Side-chain edits in an antibody Fv against a Sorangium pyrrolo-quinoline quinone repeat protein

The target was a pyrrolo-quinoline quinone repeat domain-containing protein from Sorangium: MSEYRTTAAAPVLVAAFLGQIFGIDPVTGRVLWEHKQDGAGITSTALLITPAAIYAAALSSVTCLRYPTGELLWEVKTATHGRATLVLEGDRLFVAKQGEVECFSITGQHLWHNRFKGKGMGPVALGVPGNVAQADDKD

The starting Fv, with its heavy (H:) and light (L:) chains each numbered sequentially, was: VH: QVQLVQSGAEVKKPGASVKVSCKASGYDFTFSFIHWVRQAPGQGLEWMGWIFPALNLTNYAQKVQGRVTMTADTSTSTAYMDLRSLRSDDTAVYYCARQEPGKGMSVWGQGTTVTVSS VL: DIVMTQTPLSLSVTPGQPASISCKSSQSLENSMGINYFNWYLQKPGQPPQLLIYEASKRFSGVPDRFSGSGSGTDFTLKISRVEAEDVGIYYCMQSREDPYTFGQGTKVEIK

Predicted starting complex, target first:
């Protein structure tokens, strides 16, 4: 079995579940690295991946890892708990859970939170022109 | 030790371009905002824009939009600001500054004087 | 754009006496978590600006405790409890709530 080199622009496959994030060699299936998120629960993990960074939302947290190495860049608590919808636009990461939306800078600072008081709870679709994430309708 | 070291003074004629460099050391260059701020003689501070090298994102002040390009070379940890179609009112000291998350512009370069005269 | 208005624009202070600088923003700089995206800078003669205060009230590393910041929302104050010769320069407020980042006009502080 030969060692896989990732110094060329070879992709790393990212898998995330139950607050666990894995970098995987897409050729061999070997796990290259792993990160366990704080504030993880049994809800599914939302992923958004750019050429330089991985954003992952778990039950009560958002984690940013360097792509492709998996190095932790930042991890913060979200005010709202639940399954997330993620949109990255410009220097802003939008994280929506249970009828609420939070905005973080791409460096992990919490910028604002809208609770939409009196408008109910549930999955949230998010978007701007050309960049839309659909709500996950699971119970 | 976090440090930003800028290129030397420039004298230019109207219509020319200038490219100012800002070499960073002592921190994660790619995952941090670098801002450019200028100061005309005897005047206050004017924000020109930022670059975020890791995602190759930029945002420019409207006043210089279309004339400025901010770039970064991650292999040398160097940010660049290229200002084109220079005018006499572009005469200023140009600073680069690193923003620590939540702390504003925590480290500044020494400044680069750009003089635009005929 | 958020407009930042400083008062006064010039101060002449007897050494050892207090000084106070006000800065008002045209929009609230406070987020939903109570964090104010507001900074104070000092530019000493011939030097680049240096960060004094972030988040309206937090002193940056190495800044003497005679400097204090206060305020929230749209009204902010920098106080120097006892002005020293090394405190001479121009003080700028800045908002980092939204792009474009904007500065106040500056307050020149001199020793008389």
């Amino acid at each position: 079995m030969s060692e896989y080199r990732t110094t060329a622009a070879a992709p790393v496959l990212v898998a995330a579940f139950l607050g666990q994030i894995f970098g995987i060699d897409p050729v061999t299936g070997r796990v290259l690295w792993e990160h366990k998120q704080d504030g993880a629960g049994i809800t599914s993990t939302a992923l958004l991946i750019t050429p330089a960074a991985i954003y992952a939302a778990a039950l009560s947290s958002v984690t940013c890892l360097r792509y492709p190495t998996g190095e932790l860049l930042w991890e913060v608590k979200t005010a709202t708990h639940g399954r997330a919808t993620l949109v990255l636009e410009g220097d802003r990461l939008f994280v929506a859970k249970q009828g609420e939306v939070e905005c973080f800078s791409i460096t992990g600072q919490h910028l604002w939170h809208n609770r939409f008081k009196g408008k109910g709870m549930g999955p949230v679709a998010l978007g701007v022109p050309g960049n839309v994430a659909q709500a996950d309708d699971k119970d | 030790q976090v440090q930003l070291v800028q290129s030397g003074a420039e004298v230019k004629k109207p219509g020319a371009s200038v490219k100012v460099s800002c070499k960073a050391s002592g921190y994660d260059f790619t995952f941090s905002f670098i801002h450019w701020v200028r100061q005309a003689p005897g005047q206050g501070l004017e924000w020109m824009g930022w670059i975020f090298p890791a995602l190759n994102l930029t945002n420019y002040a409207q006043k210089v939009q279309g004339r400025v390009t901010m770039t970064a070379d991650t292999s040398t940890s160097t940010a660049y600001m290229d200002l084109r179609s220079l005018r006499s009112d572009d005469t200023a000291v140009y600073y680069c500054a690193r923003q620590e998350p939540g702390k504003g512009m925590s480290v500044w370069g020494q400044g680069t004087t750009v003089t635009v005269s005929s | 754009d958020i407009v930042m208005t400083q008062t006064p624009l010039s101060l002449s202070v007897t050494p050892g006496q207090p000084a106070s600088i006000s800065c008002k923003s045209s929009q609230s700089l406070e987020n939903s978590m109570g964090i104010n995206y507001f900074n104070w800078y000092l530019q000493k003669p011939g030097q680049p600006p240096q960060l004094l205060i972030y988040e309206a009230s937090k002193r940056f590393s190495g800044v003497p405790d005679r400097f204090s910041g206060s305020g929230s929302g749209t009204d902010f104050t920098l106080k120097i409890s006892r002005v020293e010769a090394e405190d001479v320069g121009i003080y700028y407020c800045m908002q980092s709530r939204e792009d474009p980042y904007t500065f106040g006009q500056g307050t020149k502080v001199e020793i008389k």

Every structure and binding outcome here was predicted by computer rather than measured.

The first variant, L:S32N, was predicted to bind about as strongly as the starting design, which remained the incumbent. In CDR-L1, L:Ser32 had hydrogen-bonded to the backbone of the target's His113. Asparagine kept that bond, and both it and L:Met33 now packed against the histidine, but the added contact brought no evident benefit.

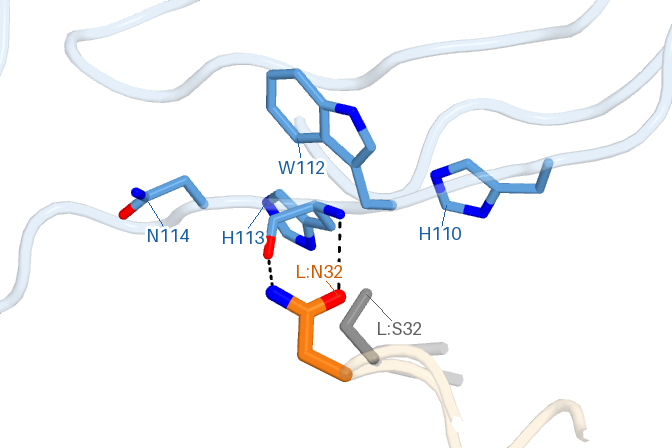
L:S32N, with the old side chain in gray, the new one in orange, and the target's His110, Trp112, His113 and Asn114 in blue. Here and below, any dashes link polar atoms that lie close in one sampled model; a bond that most other predictions lack is treated as absent in the text.

H:W50Y greatly weakened predicted binding and was dropped. The tryptophan, in CDR-H2, had rested against the target's Asp91, and with tyrosine there the complex could not be modelled reliably. The broad indole ring may have filled a space that a smaller aromatic ring could not.

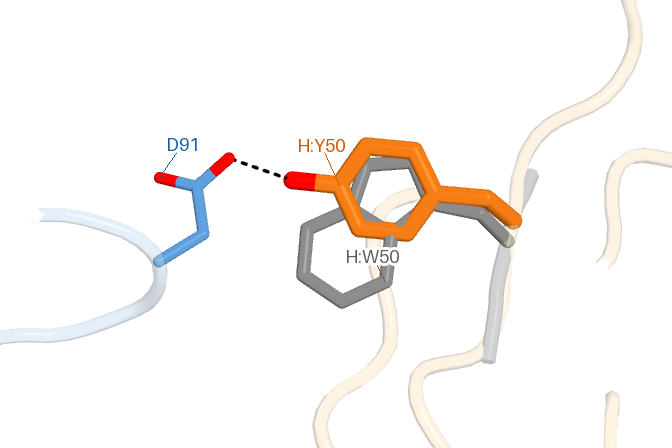
H:W50Y beside the target's Asp91.

Introduced into CDR-H3, H:G102L gave a severely compromised predicted affinity. The glycine had only grazed the target's Gln109, and the variant found no dependable binding geometry. Glycine needs little room and allows unusual backbone angles, so leucine might have crowded the interface or distorted the loop.

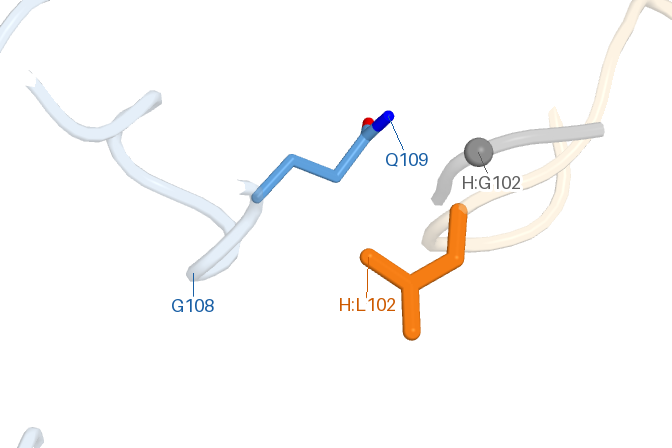
H:G102L laid onto the incumbent's pose, near the target's Gly108 and Gln109.

The variant carrying L:D99K was predicted to bind more strongly than the incumbent and replaced it. L:Asp99, in CDR-L3, had made no lasting contact with the target, whereas lysine formed a salt bridge with the target's Asp91. The gain probably came from exchanging a short acidic side chain for a positive one long enough to reach that carboxylate.

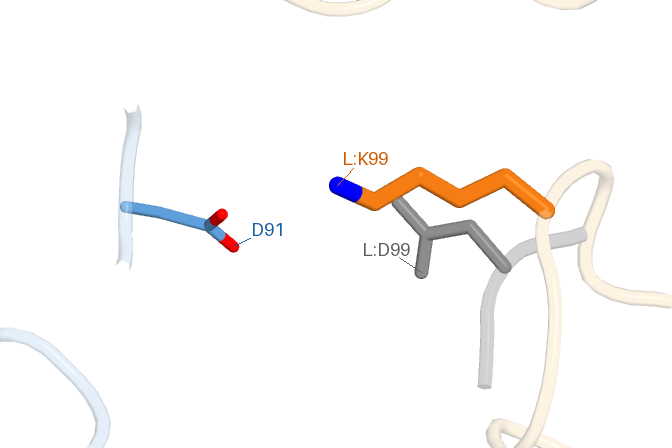
L:D99K with the target's Asp91.

H:L57F, in CDR-H2, sharply weakened computed binding. Leucine had lain against Gly90 in a target loop, while the phenylalanine variant could not be placed on the target with confidence. Packing against glycine means packing against backbone, which may have left little room for a rigid ring.

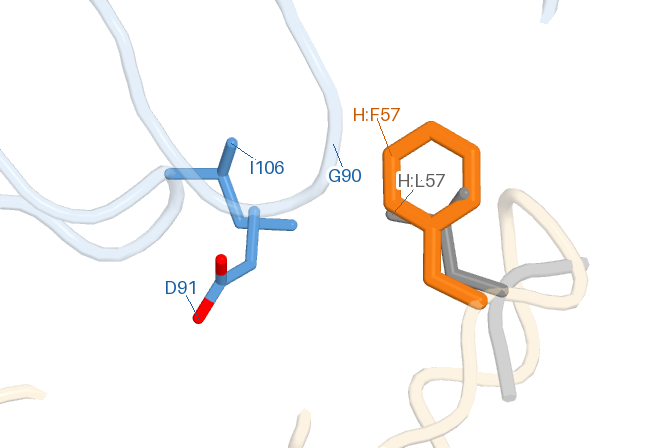
H:L57F near the target's Gly90, Asp91 and Ile106.

With H:S32N in CDR-H1, predicted affinity was roughly conserved, and the incumbent stayed. Neither serine nor asparagine touched the target consistently, which fitted the neutral result. Elsewhere, L:Lys99 came close to the target's similarly charged Arg92, with no apparent net cost.

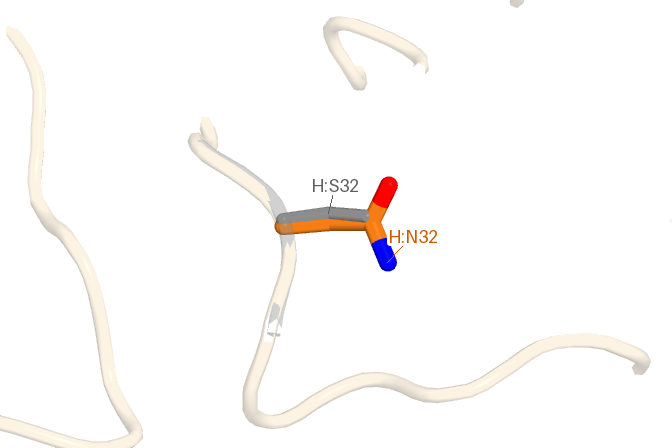
H:S32N, with no target residue near enough to be drawn.

The H:P101R variant was expected to bind about as well as the incumbent and was not kept. Proline, in CDR-H3, had only brushed the target's Thr107 and Gln109. Arginine packed against the target's Trp74 and Thr107 and hydrogen-bonded to the backbone of the latter. These richer contacts did not explain the unchanged result, though immobilizing a long, charged side chain carries a cost that could have offset them.

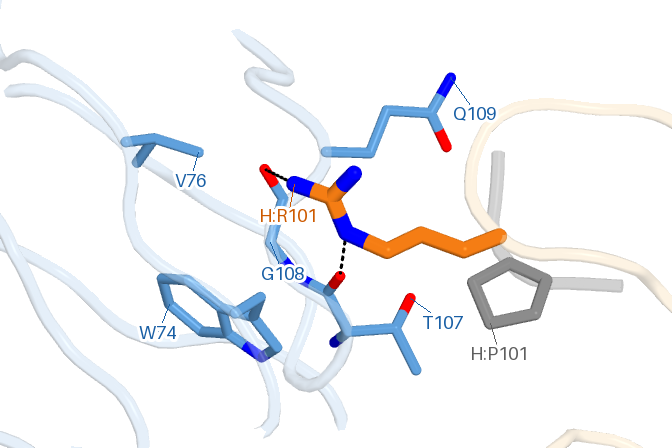
H:P101R among the target's Trp74, Val76, Thr107, Gly108 and Gln109.

L:M33L, in CDR-L1, left predicted binding essentially as it was, so methionine was retained. Both side chains leaned on the target's His110, suggesting that either medium-sized hydrophobic residue could serve there.

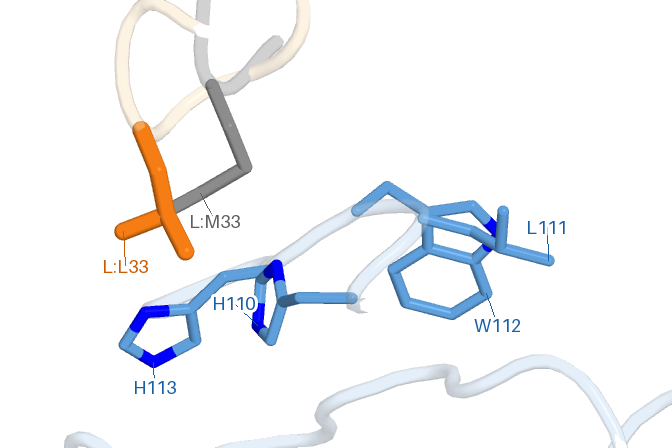
L:M33L alongside target residues His110 to His113.

Introduced together, H:F31L and H:L55N gave a far lower predicted affinity. In CDR-H1, H:Phe31 had covered a largely nonpolar patch formed by the target's Ala53, Cys64, Leu73, Ile106 and Thr107. In CDR-H2, H:Leu55 had met the target's Thr50 and Ile106. No trustworthy arrangement emerged for the variant. Shrinking one hydrophobic side chain and making the other polar could each have hurt, and their effects could not be separated.

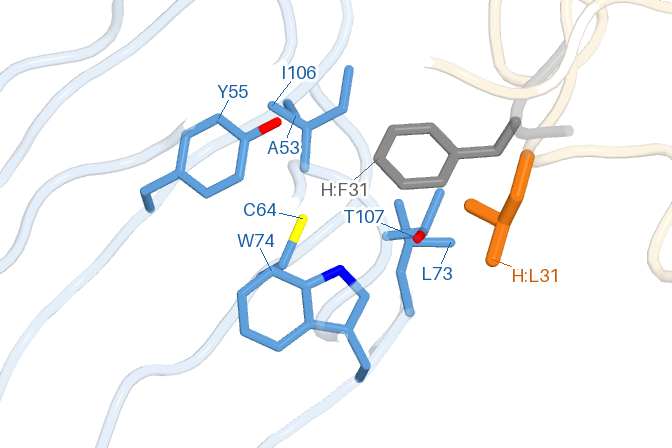
H:F31L with target residues including Ala53, Cys64, Leu73, Ile106 and Thr107.

The H:F52L variant was predicted to bind far more weakly than the incumbent. H:Phe52, in CDR-H2, had sat against the target's loop residues Ile106 and Thr107, and with leucine the position of the Fv became uncertain. Hydrophobic character alone was apparently insufficient.

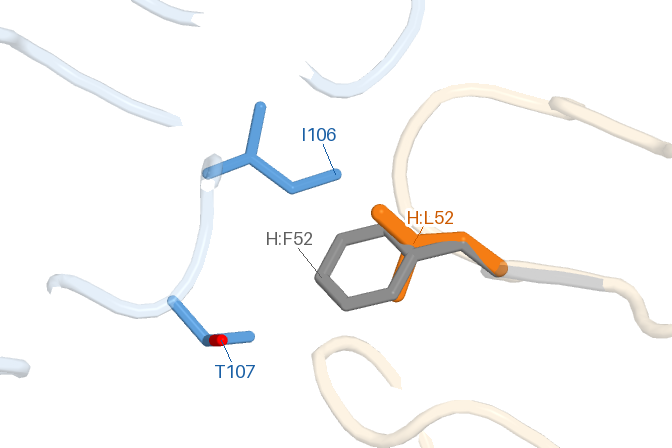
H:F52L laid onto the incumbent's pose, beside the target's Ile106 and Thr107.

At the same position, H:F52V greatly weakened modelled binding. Valine is shorter than leucine and branches next to the backbone, and it too left the complex poorly defined. Together, these variants suggested that the target's Ile106 and Thr107 needed the reach and flat face of the ring.

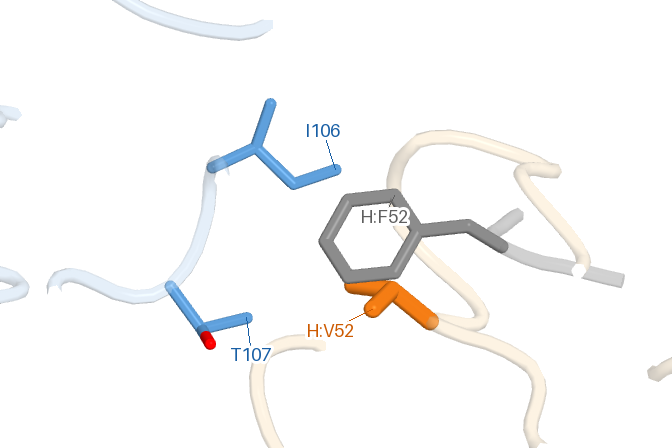
H:F52V beside the target's Ile106 and Thr107.

Placed in CDR-H2, H:L55F improved predicted affinity and joined L:D99K in a new incumbent. Leucine had touched the target's Thr50 and Ile106. Phenylalanine gave up the former contact, kept the latter and spread across the target's Ala52, Ala53 and Tyr55, while H:Leu57 gained contact with the target's Asp91. The ring probably covered more of this nonpolar surface, where small alanines left room for it.

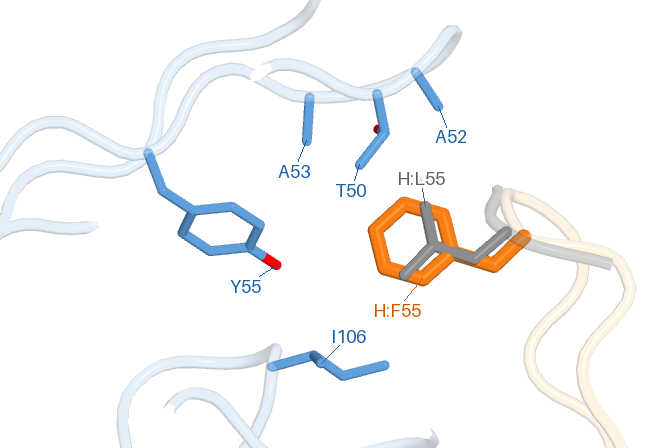
H:L55F among the target's Thr50, Ala52, Ala53, Tyr55 and Ile106.

The variant combining L:S32D and L:Y37F in CDR-L1 was predicted to bind more strongly than the incumbent, and both edits were carried forward. Aspartate preserved the hydrogen bond to the backbone of the target's His113 and added packing against that residue and its neighbour Trp112. Phenylalanine, lacking tyrosine's hydroxyl, lost a hydrogen bond to the backbone of the target's His110 but stayed against the adjacent Leu111. A hydrogen bond can be worth little when both partners must give up water to form it, which might explain why this one was dispensable. Neither edit was tried alone, so the gain belonged to the pair.

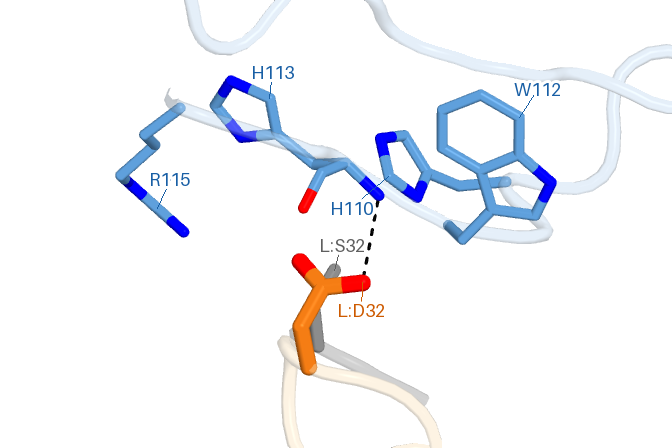
L:S32D with the target's His110, Trp112, His113 and Arg115.

H:F52L and H:F55Y together weakened predicted binding by a large margin. H:Leu52 still reached the target's Ile106 but no longer its Thr107. H:Tyr55 hydrogen-bonded to the target's Thr50 and Tyr55 and packed against its Thr50, Ala52 and Ile106, losing Ala53. In CDR-H1, H:Phe31 gained the target's Ala52 but lost its Cys64 and Thr107, and H:Thr30 lost a hydrogen bond to the target's Arg66. Since H:F52L alone had been very damaging in an earlier incumbent, it was a plausible cause. The new hydrogen bonds did not rescue the variant, but the tyrosine's own effect remained unknown.

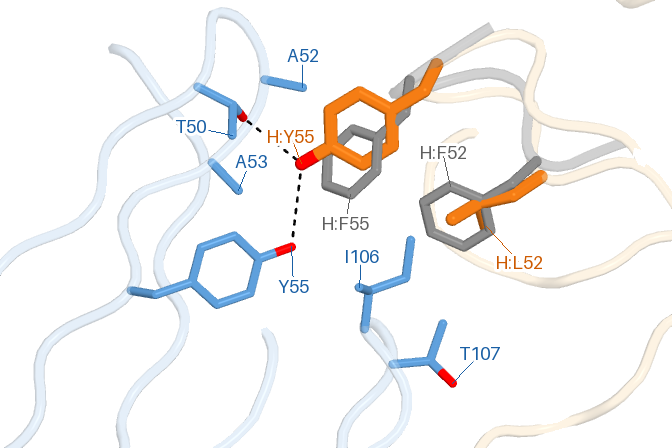
H:F55Y and H:F52L with the target's Thr50, Ala52, Ala53, Tyr55, Ile106 and Thr107.

Introduced into CDR-H1, H:F33A compromised predicted affinity. Phenylalanine had spanned the target's Asp91, Ile106 and Thr107, while alanine's methyl group made no persistent contact. L:Met33 picked up packing against the target's His113, but this apparently did not make up for the missing ring.

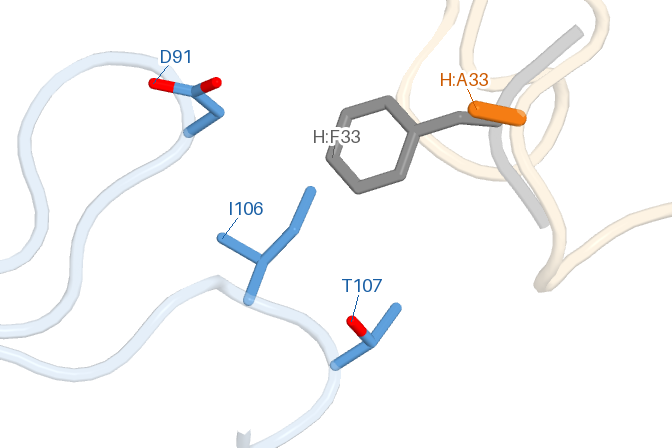
H:F33A facing the target's Asp91, Ile106 and Thr107.

The H:L57Y variant was predicted to bind more weakly than the incumbent and was set aside. Leucine had contacted the target's Gly90 and Asp91, whereas tyrosine kept only the glycine. Phenylalanine had also fared poorly here in an earlier incumbent, so this loop seemed to suit a compact aliphatic side chain better than a ring.

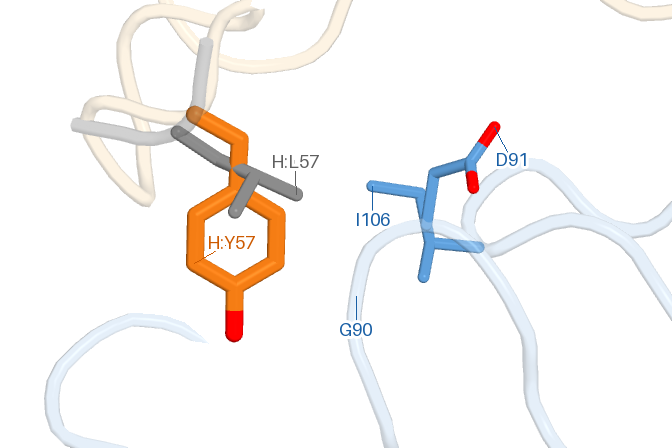
H:L57Y near the target's Gly90, Asp91 and Ile106.

The best design overall, predicted to bind far more strongly than the start, carried H:L55F, L:S32D, L:Y37F and L:D99K: VH: QVQLVQSGAEVKKPGASVKVSCKASGYDFTFSFIHWVRQAPGQGLEWMGWIFPAFNLTNYAQKVQGRVTMTADTSTSTAYMDLRSLRSDDTAVYYCARQEPGKGMSVWGQGTTVTVSS VL: DIVMTQTPLSLSVTPGQPASISCKSSQSLENDMGINFFNWYLQKPGQPPQLLIYEASKRFSGVPDRFSGSGSGTDFTLKISRVEAEDVGIYYCMQSREKPYTFGQGTKVEIK

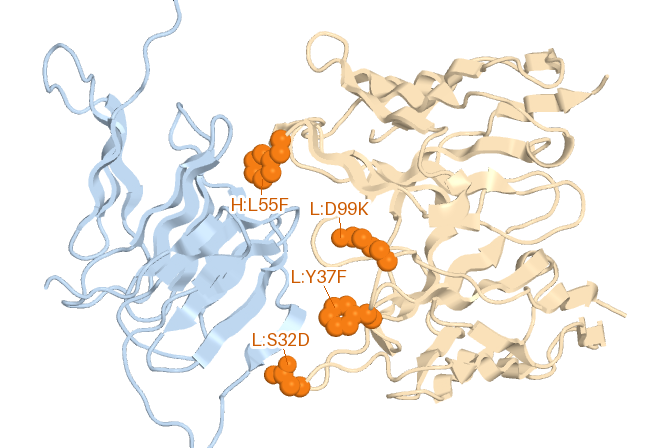
The whole final complex, with the target in pale blue, the binder in pale orange, and the side chains from H:L55F, L:S32D, L:Y37F and L:D99K as orange spheres.

Against this target, the predictions favored heavy-chain aromatic rings gathered around the target's Ile106 and Thr107. H:Phe33 and H:Phe52 lay against that loop, while H:Phe31 and H:Phe55 extended the cover over the target's Ala53 and its nonpolar neighbours, although H:Phe31 was never edited alone. At the target's Gly90 and Asp91, they favored the broad ring of H:Trp50, the aliphatic H:Leu57 and the positive charge of L:Lys99, despite the nearby target Arg92. H:Asp28 and H:Thr30 supplied polar partners for the target's Arg66, but their importance went untested.

Along the target's His110 to His113, the favored light chain paired L:Asp32 with L:Phe37, made hydrogen bonds to the target backbone through L:Asn31 and L:Asp32, and accepted either methionine or leucine at L:33. The predictions argued against shrinking H:Phe33, H:Trp50 or H:Phe52, combining H:F31L with H:L55N, putting a ring at H:57, or replacing H:Gly102 with something as bulky as leucine. Extra contacts alone, as with L:S32N and H:P101R, were no assurance of stronger predicted binding.